Editing a minibinder against a DUF1877 family protein

The target is a DUF1877 family protein from Actinoplanes sp. TBRC 11911, and the sequence shown may be one domain of it. The site is largely helical, with neighbouring loops, and mixes aromatic rings, alanines and charged side chains.

Target sequence: MSPELLEEVRGVPGEAYARIVEGVDAADRLDLEGTYAGLAVLMEAEHFAVNPITSGVPYPDDVARWGALEQSRSLTVAQVGEAAAALRNVPFEKLARHRYFLAAKEQRPRPYDEDALDSHLDELGRFYPGLVEFFGTAARNGQCTIFWTA

Starting design, a 68-residue minibinder: SVPEKEMKILKLAAKFSYRYQVRKGKSPEEAIELALEYIKVLLRERASKRTMRELRKFLREVAEEDSR

Folding the sequences together gives this model.
Amino acid sequence: MSPELLEEVRGVPGEAYARIVEGVDAADRLDLEGTYAGLAVLMEAEHFAVNPITSGVPYPDDVARWGALEQSRSLTVAQVGEAAAALRNVPFEKLARHRYFLAAKEQRPRPYDEDALDSHLDELGRFYPGLVEFFGTAARNGQCTIFWTA
Amino acid sequence: SVPEKEMKILKLAAKFSYRYQVRKGKSPEEAIELALEYIKVLLRERASKRTMRELRKFLREVAEEDSR
Repeated sequence: MSPELLEEVRGVPGEAYARIVEGVDAADRLDLEGTYAGLAVLMEAEHFAVNPITSGVPYPDDVARWGALEQSRSLTVAQVGEAAAALRNVPFEKLARHRYFLAAKEQRPRPYDEDALDSHLDELGRFYPGLVEFFGTAARNGQCTIFWTA
Repeated sequence: SVPEKEMKILKLAAKFSYRYQVRKGKSPEEAIELALEYIKVLLRERASKRTMRELRKFLREVAEEDSR
């Protein structure tokens, strides 16, 4: 999303979700589904300076409507650029080496099951390229981002 | 030093790594060292001697329990 739209949304918090939907094309959105938490843990373990999911400035919760923008965070254009560079330079295989930290942090599977962990990592690996492409595009276009879990 | 909550997570990660190595046929002693090396890579410069000593002690307890 543009920096101008982000500043506008901050000025009218009760309309944040509606303004974002109106101002951001569907093609400029990425749905990580349930993989966002696991990807965030792996990027934390790899010491990303800007974590695409957990870094940035929280948007106030008082603007949530029917759950929209819950746990929202925005990244500046500069932060998007740094996140995009890290994503471009770190293949998923390198993140996947942190599998035991992931299992410990998410406390999944329970009980511990190597095959279930493999399946979880496969799912994360299927979503990771979309995250890399999303941030690469946002960085090239001089955009900021907003993440939420509604 | 490493906060208590983080230490709990590191112990669990180390235990998973240890048990994986034993399942691959490593001796308990070899599996402990491989699990500790995994944690060193994760922590980088935060891998203090005290933290690693505590994790080693924990893994020896896991190995004793698993061998019963």

Nothing here has been tested at the bench: all structures and effects on binding are computed predictions.

At the outset, the binder's first helix lies along target residues Tyr100 to Lys105 and reaches Tyr112 and Glu114. Its second helix and the following loop meet target Ala45 to His47, along with His98 and Phe101. Every edit is made to the binder, starting from the working design, meaning the best one so far.

1. What happens with Ala13Val, Phe16Met and Arg44Thr together? The design is inferior by the score. Originally, Ala13 rests on target Tyr100, Phe16 lies against target Tyr100, Ala103, Ala104 and Tyr112, and Arg44 touches target His47 while hydrogen bonding to the backbone of Glu46. The edited binder has no dependable placement. Added bulk at 13, the lost ring at 16 or the shorter side chain at 44 could each be responsible.

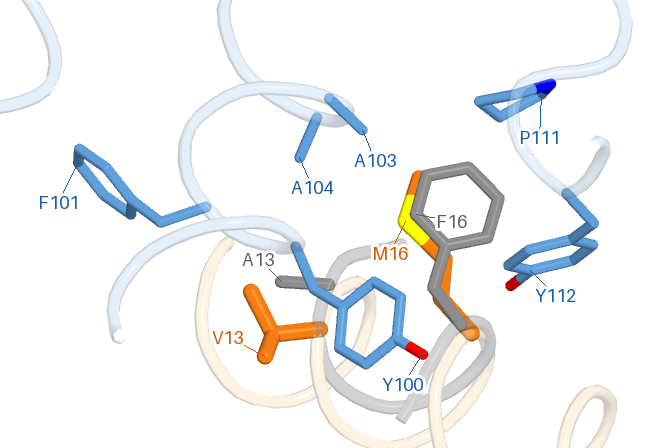
Phe16Met and Ala13Val near target Tyr100, Phe101, Ala104 and Tyr112, with old side chains in gray, new ones in orange and target residues in blue. Dashes in these pictures mark polar contacts in a single prediction; the text follows the consensus of the predictions, so the two can differ.

2. How does the combination of Phe16Ala, Arg23Phe and Arg44Met fare? It is inferior by the score. Alanine removes the ring at 16, phenylalanine cannot keep Arg23's salt bridge to target Glu114, and methionine lacks arginine's hydrogen-bond donors at 44. The model cannot place this binder reliably, and the losses cannot be weighed separately.

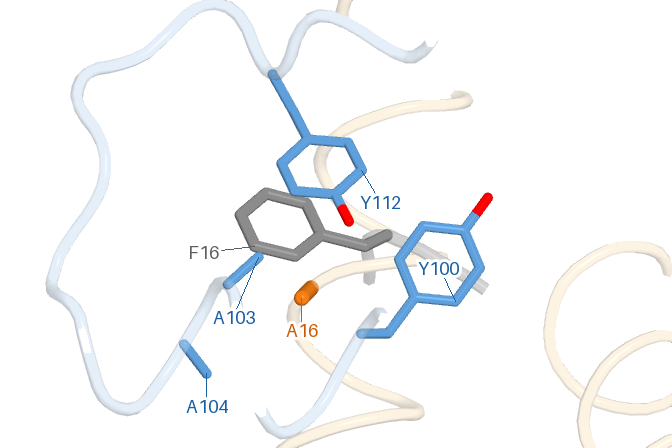
Phe16Ala beside target Tyr100, Ala103, Ala104 and Tyr112.

3. What does Phe16Trp do alone? By the score, the result is inferior. Phenylalanine sits among the two tyrosines and two alanines of this target patch, whereas tryptophan leaves the binding arrangement uncertain. Being aromatic is apparently not enough, and the wider double ring may fit the space poorly.

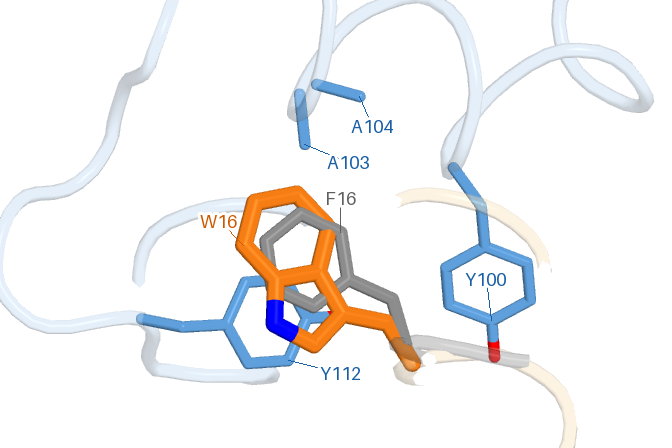
Phe16Trp with target Tyr100, Ala103, Ala104 and Tyr112.

4. What follows from Ser17Tyr, in the first helix? This design is superior by the score and becomes the working design. Both serine and tyrosine touch target Tyr100, but a ring plausibly offers it more surface. Elsewhere, binder Tyr38 gains a hydrogen bond to the backbone of target Arg97, and binder Tyr20 loses contact with target Glu114, so some of the benefit may come from a shift across the interface.

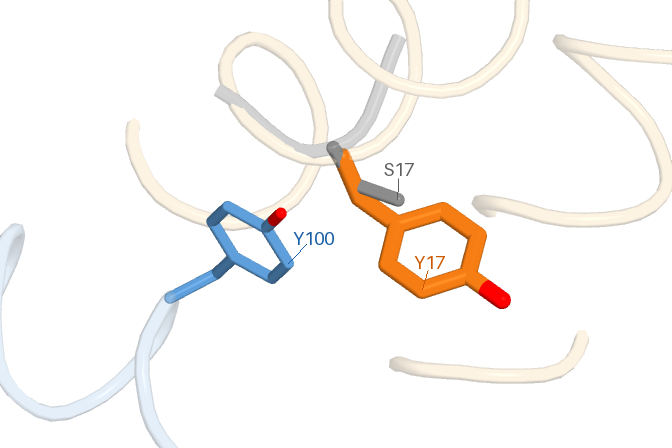
Ser17Tyr next to target Tyr100.

5. How do Leu12Phe, Tyr17Ser and Leu42Arg work as a set? The design is far inferior by the score. Beforehand, Leu12 touches target Ala104 and Tyr17 touches target Tyr100, while Leu42 nestles against target Ala45 and Phe101 and forms a backbone hydrogen bond with His47. Afterwards, no trustworthy complex emerges. Restoring serine undoes the earlier gain, and a bulkier ring at 12 or a charge in the nonpolar setting of 42 may add to the cost.

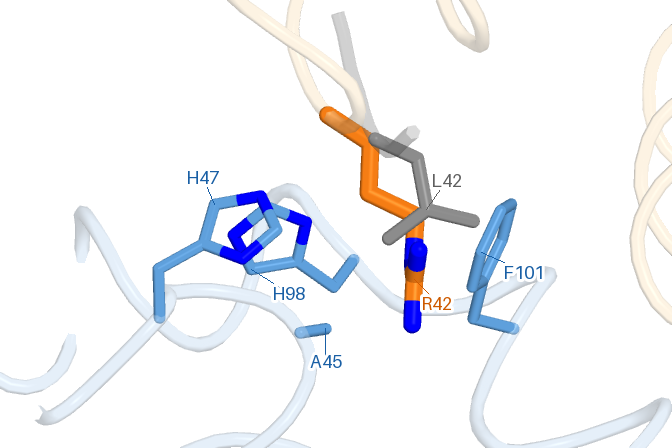
Leu42Arg among target Ala45, His47, His98 and Phe101.

6. What is the effect of Tyr38Phe, in the second helix? The score rates it far inferior. In the working design, Tyr38 leans on target Tyr100 and hydrogen bonds to the backbone of target Arg97, Tyr100 and Phe101. Phenylalanine keeps the ring, yet the binder's position becomes unclear. Since only the hydroxyl is removed, that group probably helps anchor the binder to the target's main chain.

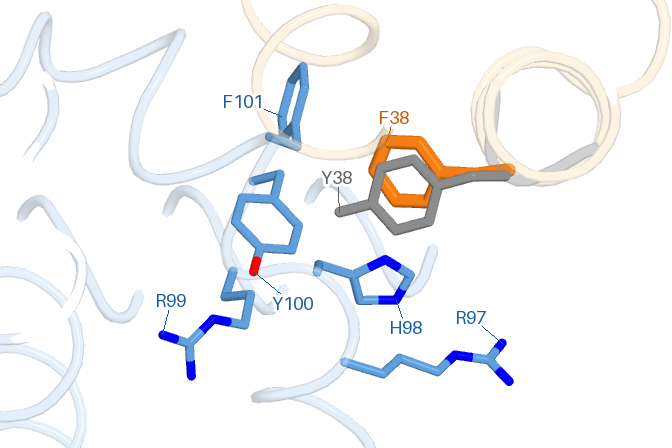
Tyr38Phe beside the target stretch from Arg97 to Phe101.

7. Where does Leu12Gly leave the design? It comes out far inferior by the score. Leucine covers target Ala104, while glycine has no side chain to do so, and the model settles on no clear arrangement. The lost nonpolar contact may matter, as may glycine's tendency to loosen a helix.

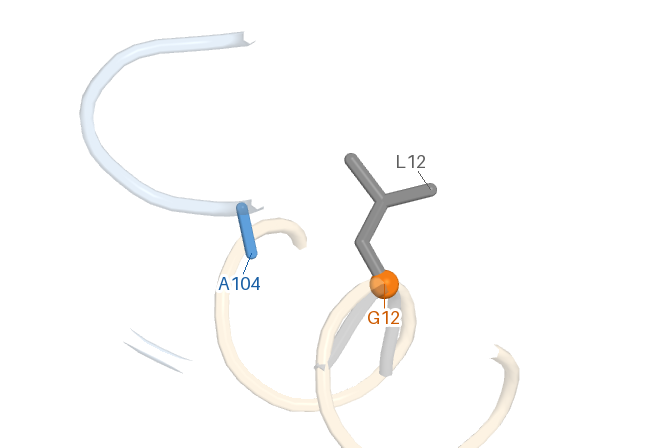
Leu12Gly near target Ala104, with the variant laid onto the earlier design's pose.

8. What comes of Val2Ile, Lys8Glu and Phe16Tyr together? The design is superior by the score, and all three edits pass into the working design. Position 2, in a loop, and position 8, in the first helix, make no lasting target contact before or after. Tyr16 meets the same target residues as phenylalanine did: Tyr100, Ala103, Ala104 and Tyr112. The patch evidently accepts a single ring with a hydroxyl, but the contacts do not explain the gain, and no one edit can claim it.

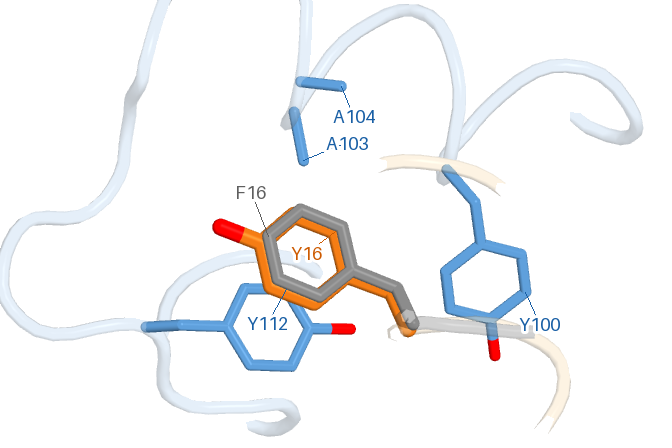
Phe16Tyr against target Tyr100, Ala103, Ala104 and Tyr112.

9. How does Ala13Leu turn out? By the score, it is far inferior. Alanine only grazes target Tyr100, Phe101 and Ala104, and with leucine the binder cannot be positioned with any certainty. A light contact need not mean spare room: the larger side chain may hold the first helix away from the target.

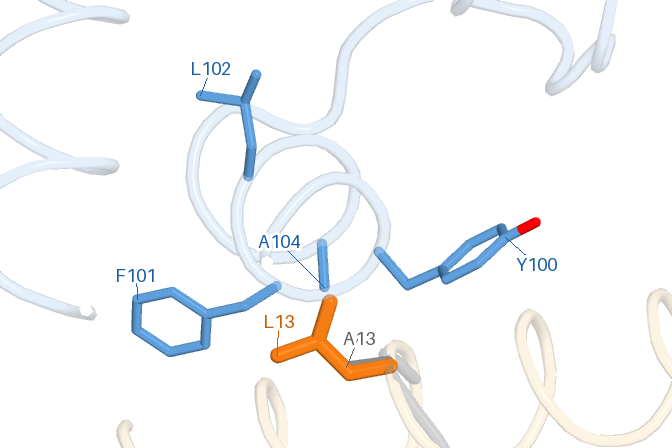
Ala13Leu near target Tyr100, Phe101 and Ala104, with the variant superimposed on the earlier design's pose.

10. What about Leu12Lys, Ala13Ser and Tyr16Phe in one design? The combination is far inferior by the score. Leu12's contact with target Ala104, Ala13's light touch and Tyr16's seat on the neighbouring patch give way to an unresolved interface. Phenylalanine occupied position 16 in earlier working designs, so suspicion falls more on the charge at 12 and the polar group at 13, though neither is tested alone.

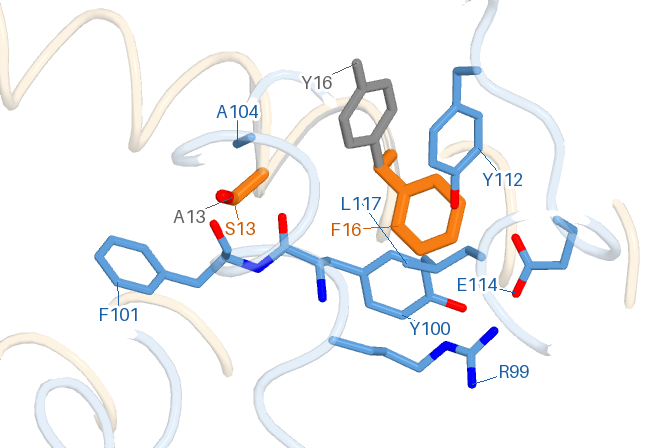
Tyr16Phe and Ala13Ser near target Tyr100, Phe101, Ala104 and Tyr112, with the variant laid onto the earlier design's pose.

11. What does Ala13Tyr bring? The design proves far inferior by the score. Where alanine brushes target Tyr100, Phe101 and Ala104, tyrosine yields no convincing fit. Together with the leucine result, this suggests a tight space. Valine and serine, tried only alongside other edits, offer no evidence to the contrary.

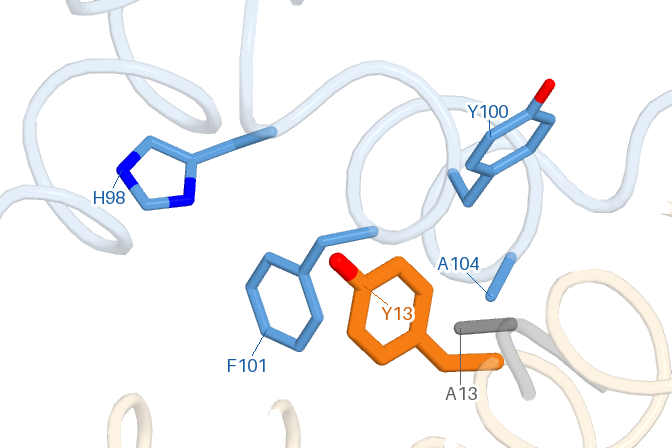
Ala13Tyr with target His98, Tyr100, Phe101 and Ala104.

12. How does the binder respond to Gln21His, in the first helix? The result is superior by the score and is carried forward as the working design. Neither glutamine nor histidine keeps steady contact with the target, but the interface rearranges. Binder Tyr17 gains hydrogen bonds to the backbone of target Arg97 and Tyr100, while binder Tyr38 gives up those bonds and its packing against Tyr100. Binder Ala13 now rests on target Phe101. The effect appears indirect, perhaps through how the binder's helices sit together.

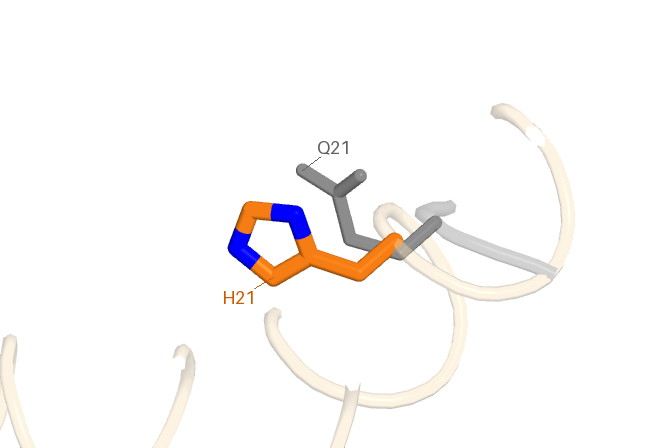
Gln21His, with no target residue close enough to be drawn.

13. What is the result of Arg23Glu? It is far inferior by the score. Arg23 hydrogen bonds to target Tyr100 and forms a salt bridge with target Glu114, whereas the glutamate design finds no reliable orientation. Reversing the charge probably turns attraction into repulsion. The earlier design containing Phe23 also lacked this positive charge, although it carried other edits.

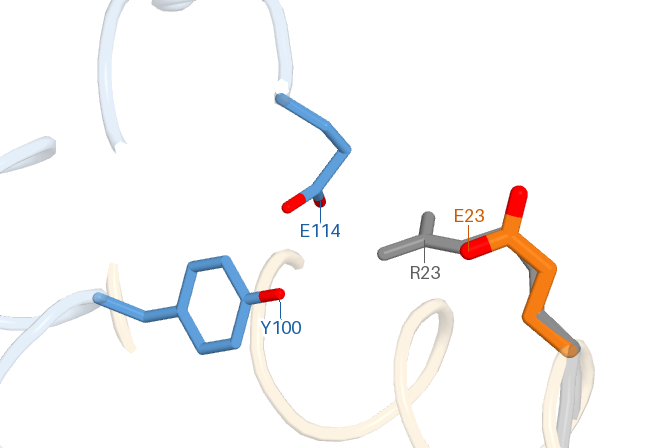
Arg23Glu near target Tyr100 and Glu114, with the variant placed on the earlier design's pose.

14. What happens with Tyr17Phe? The score marks this design as far inferior. Tyr17 now both lies against target Tyr100 and hydrogen bonds to the backbone of Arg97 and Tyr100. Phenylalanine can supply the ring but not the side-chain hydrogen bonds, and the predicted complex becomes doubtful. The hydroxyl therefore seems central to what this position contributes.

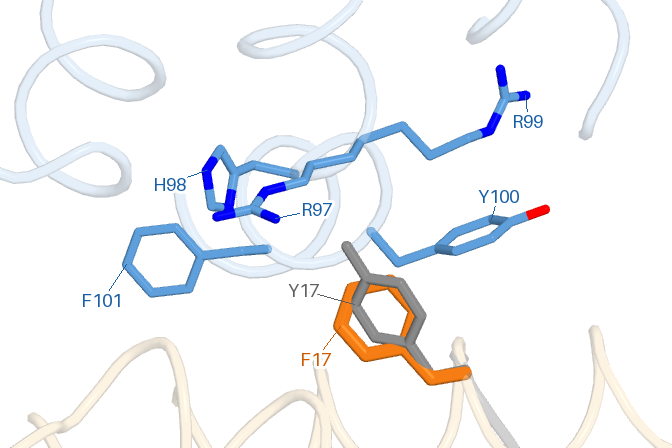
Tyr17Phe beside target Arg97 to Phe101, with the variant overlaid on the earlier design's pose.

15. How does Tyr17Leu compare with the working design? It is far inferior by the score. Leucine removes both the ring that meets target Tyr100 and the hydroxyl that reaches the target backbone, leaving no well-defined binding mode. Nonpolar bulk alone appears insufficient. Serine, which has a hydroxyl but little reach, also scored below tyrosine here.

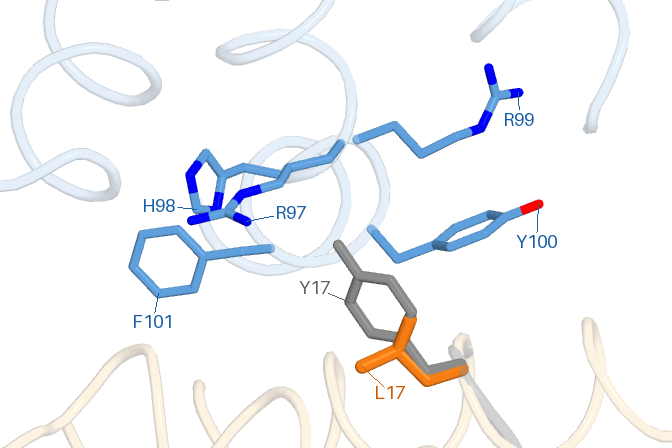
Tyr17Leu beside target Arg97 to Phe101, with the variant laid onto the earlier design's pose.

16. What does Leu42Ile do in the second helix? The design is about level by the score, so the working design keeps leucine. Isoleucine preserves the contacts with target Ala45 and Phe101 and the backbone hydrogen bond to His47. Binder Val41 adds its own backbone hydrogen bond to target His47, without a clear benefit. Either branched, nonpolar side chain seems to suit this spot.

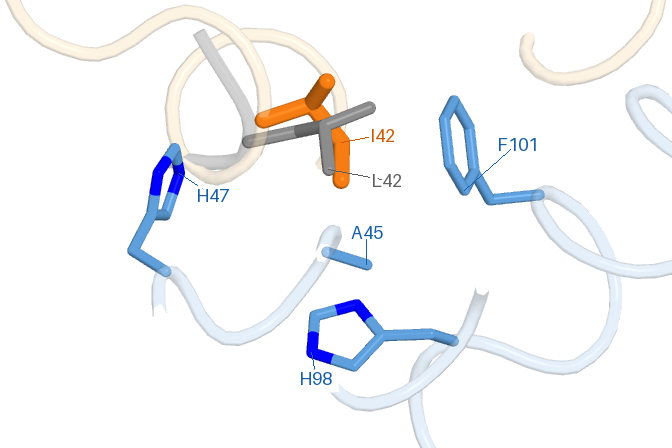
Leu42Ile among target Ala45, His47, His98 and Phe101.

The best design overall is design 12, which carries Val2Ile, Lys8Glu, Phe16Tyr, Ser17Tyr and Gln21His. It is far superior to the starting design by the score, and its interface is predicted with confidence.

Final sequence: SIPEKEMEILKLAAKYYYRYHVRKGKSPEEAIELALEYIKVLLRERASKRTMRELRKFLREVAEEDSR

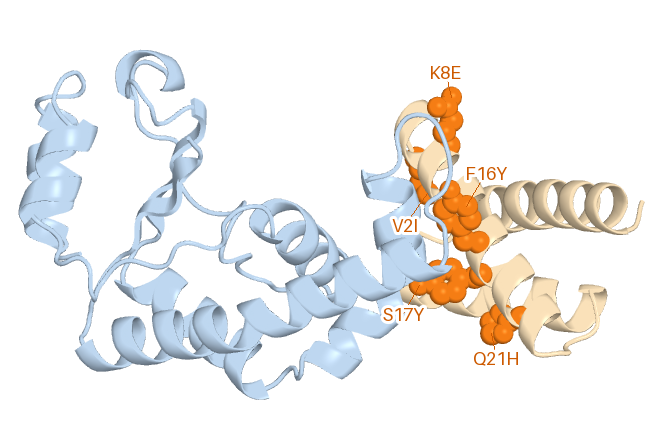
The whole final complex, with the target in pale blue, the binder in pale orange and side chains that differ from the start as orange spheres.

For this target, the predictions favor a binder gathered around target Tyr100, Phe101 and Ala104. Binder position 17 does best as tyrosine, with its ring on target Tyr100 and its hydroxyl able to reach the backbone. Binder position 38 also favors tyrosine, which in the final model touches target His98 and Phe101 and hydrogen bonds to His98. Position 16 suits a single aromatic ring, position 13 a small alanine, and position 23 an arginine facing target Glu114.

Nonpolar side chains complete the modelled interface: leucine at 12 over target Ala104, and leucine or isoleucine at 42 against target Ala45 and Phe101. Binder Ile9, Tyr20 and Arg44 also touch the target, but none is edited alone. His21 is favored despite lying outside the contact surface. The predictions argue against glycine at 12, large side chains at 13, tryptophan at 16, a negative charge at 23, and removing the hydroxyl at 17 or 38.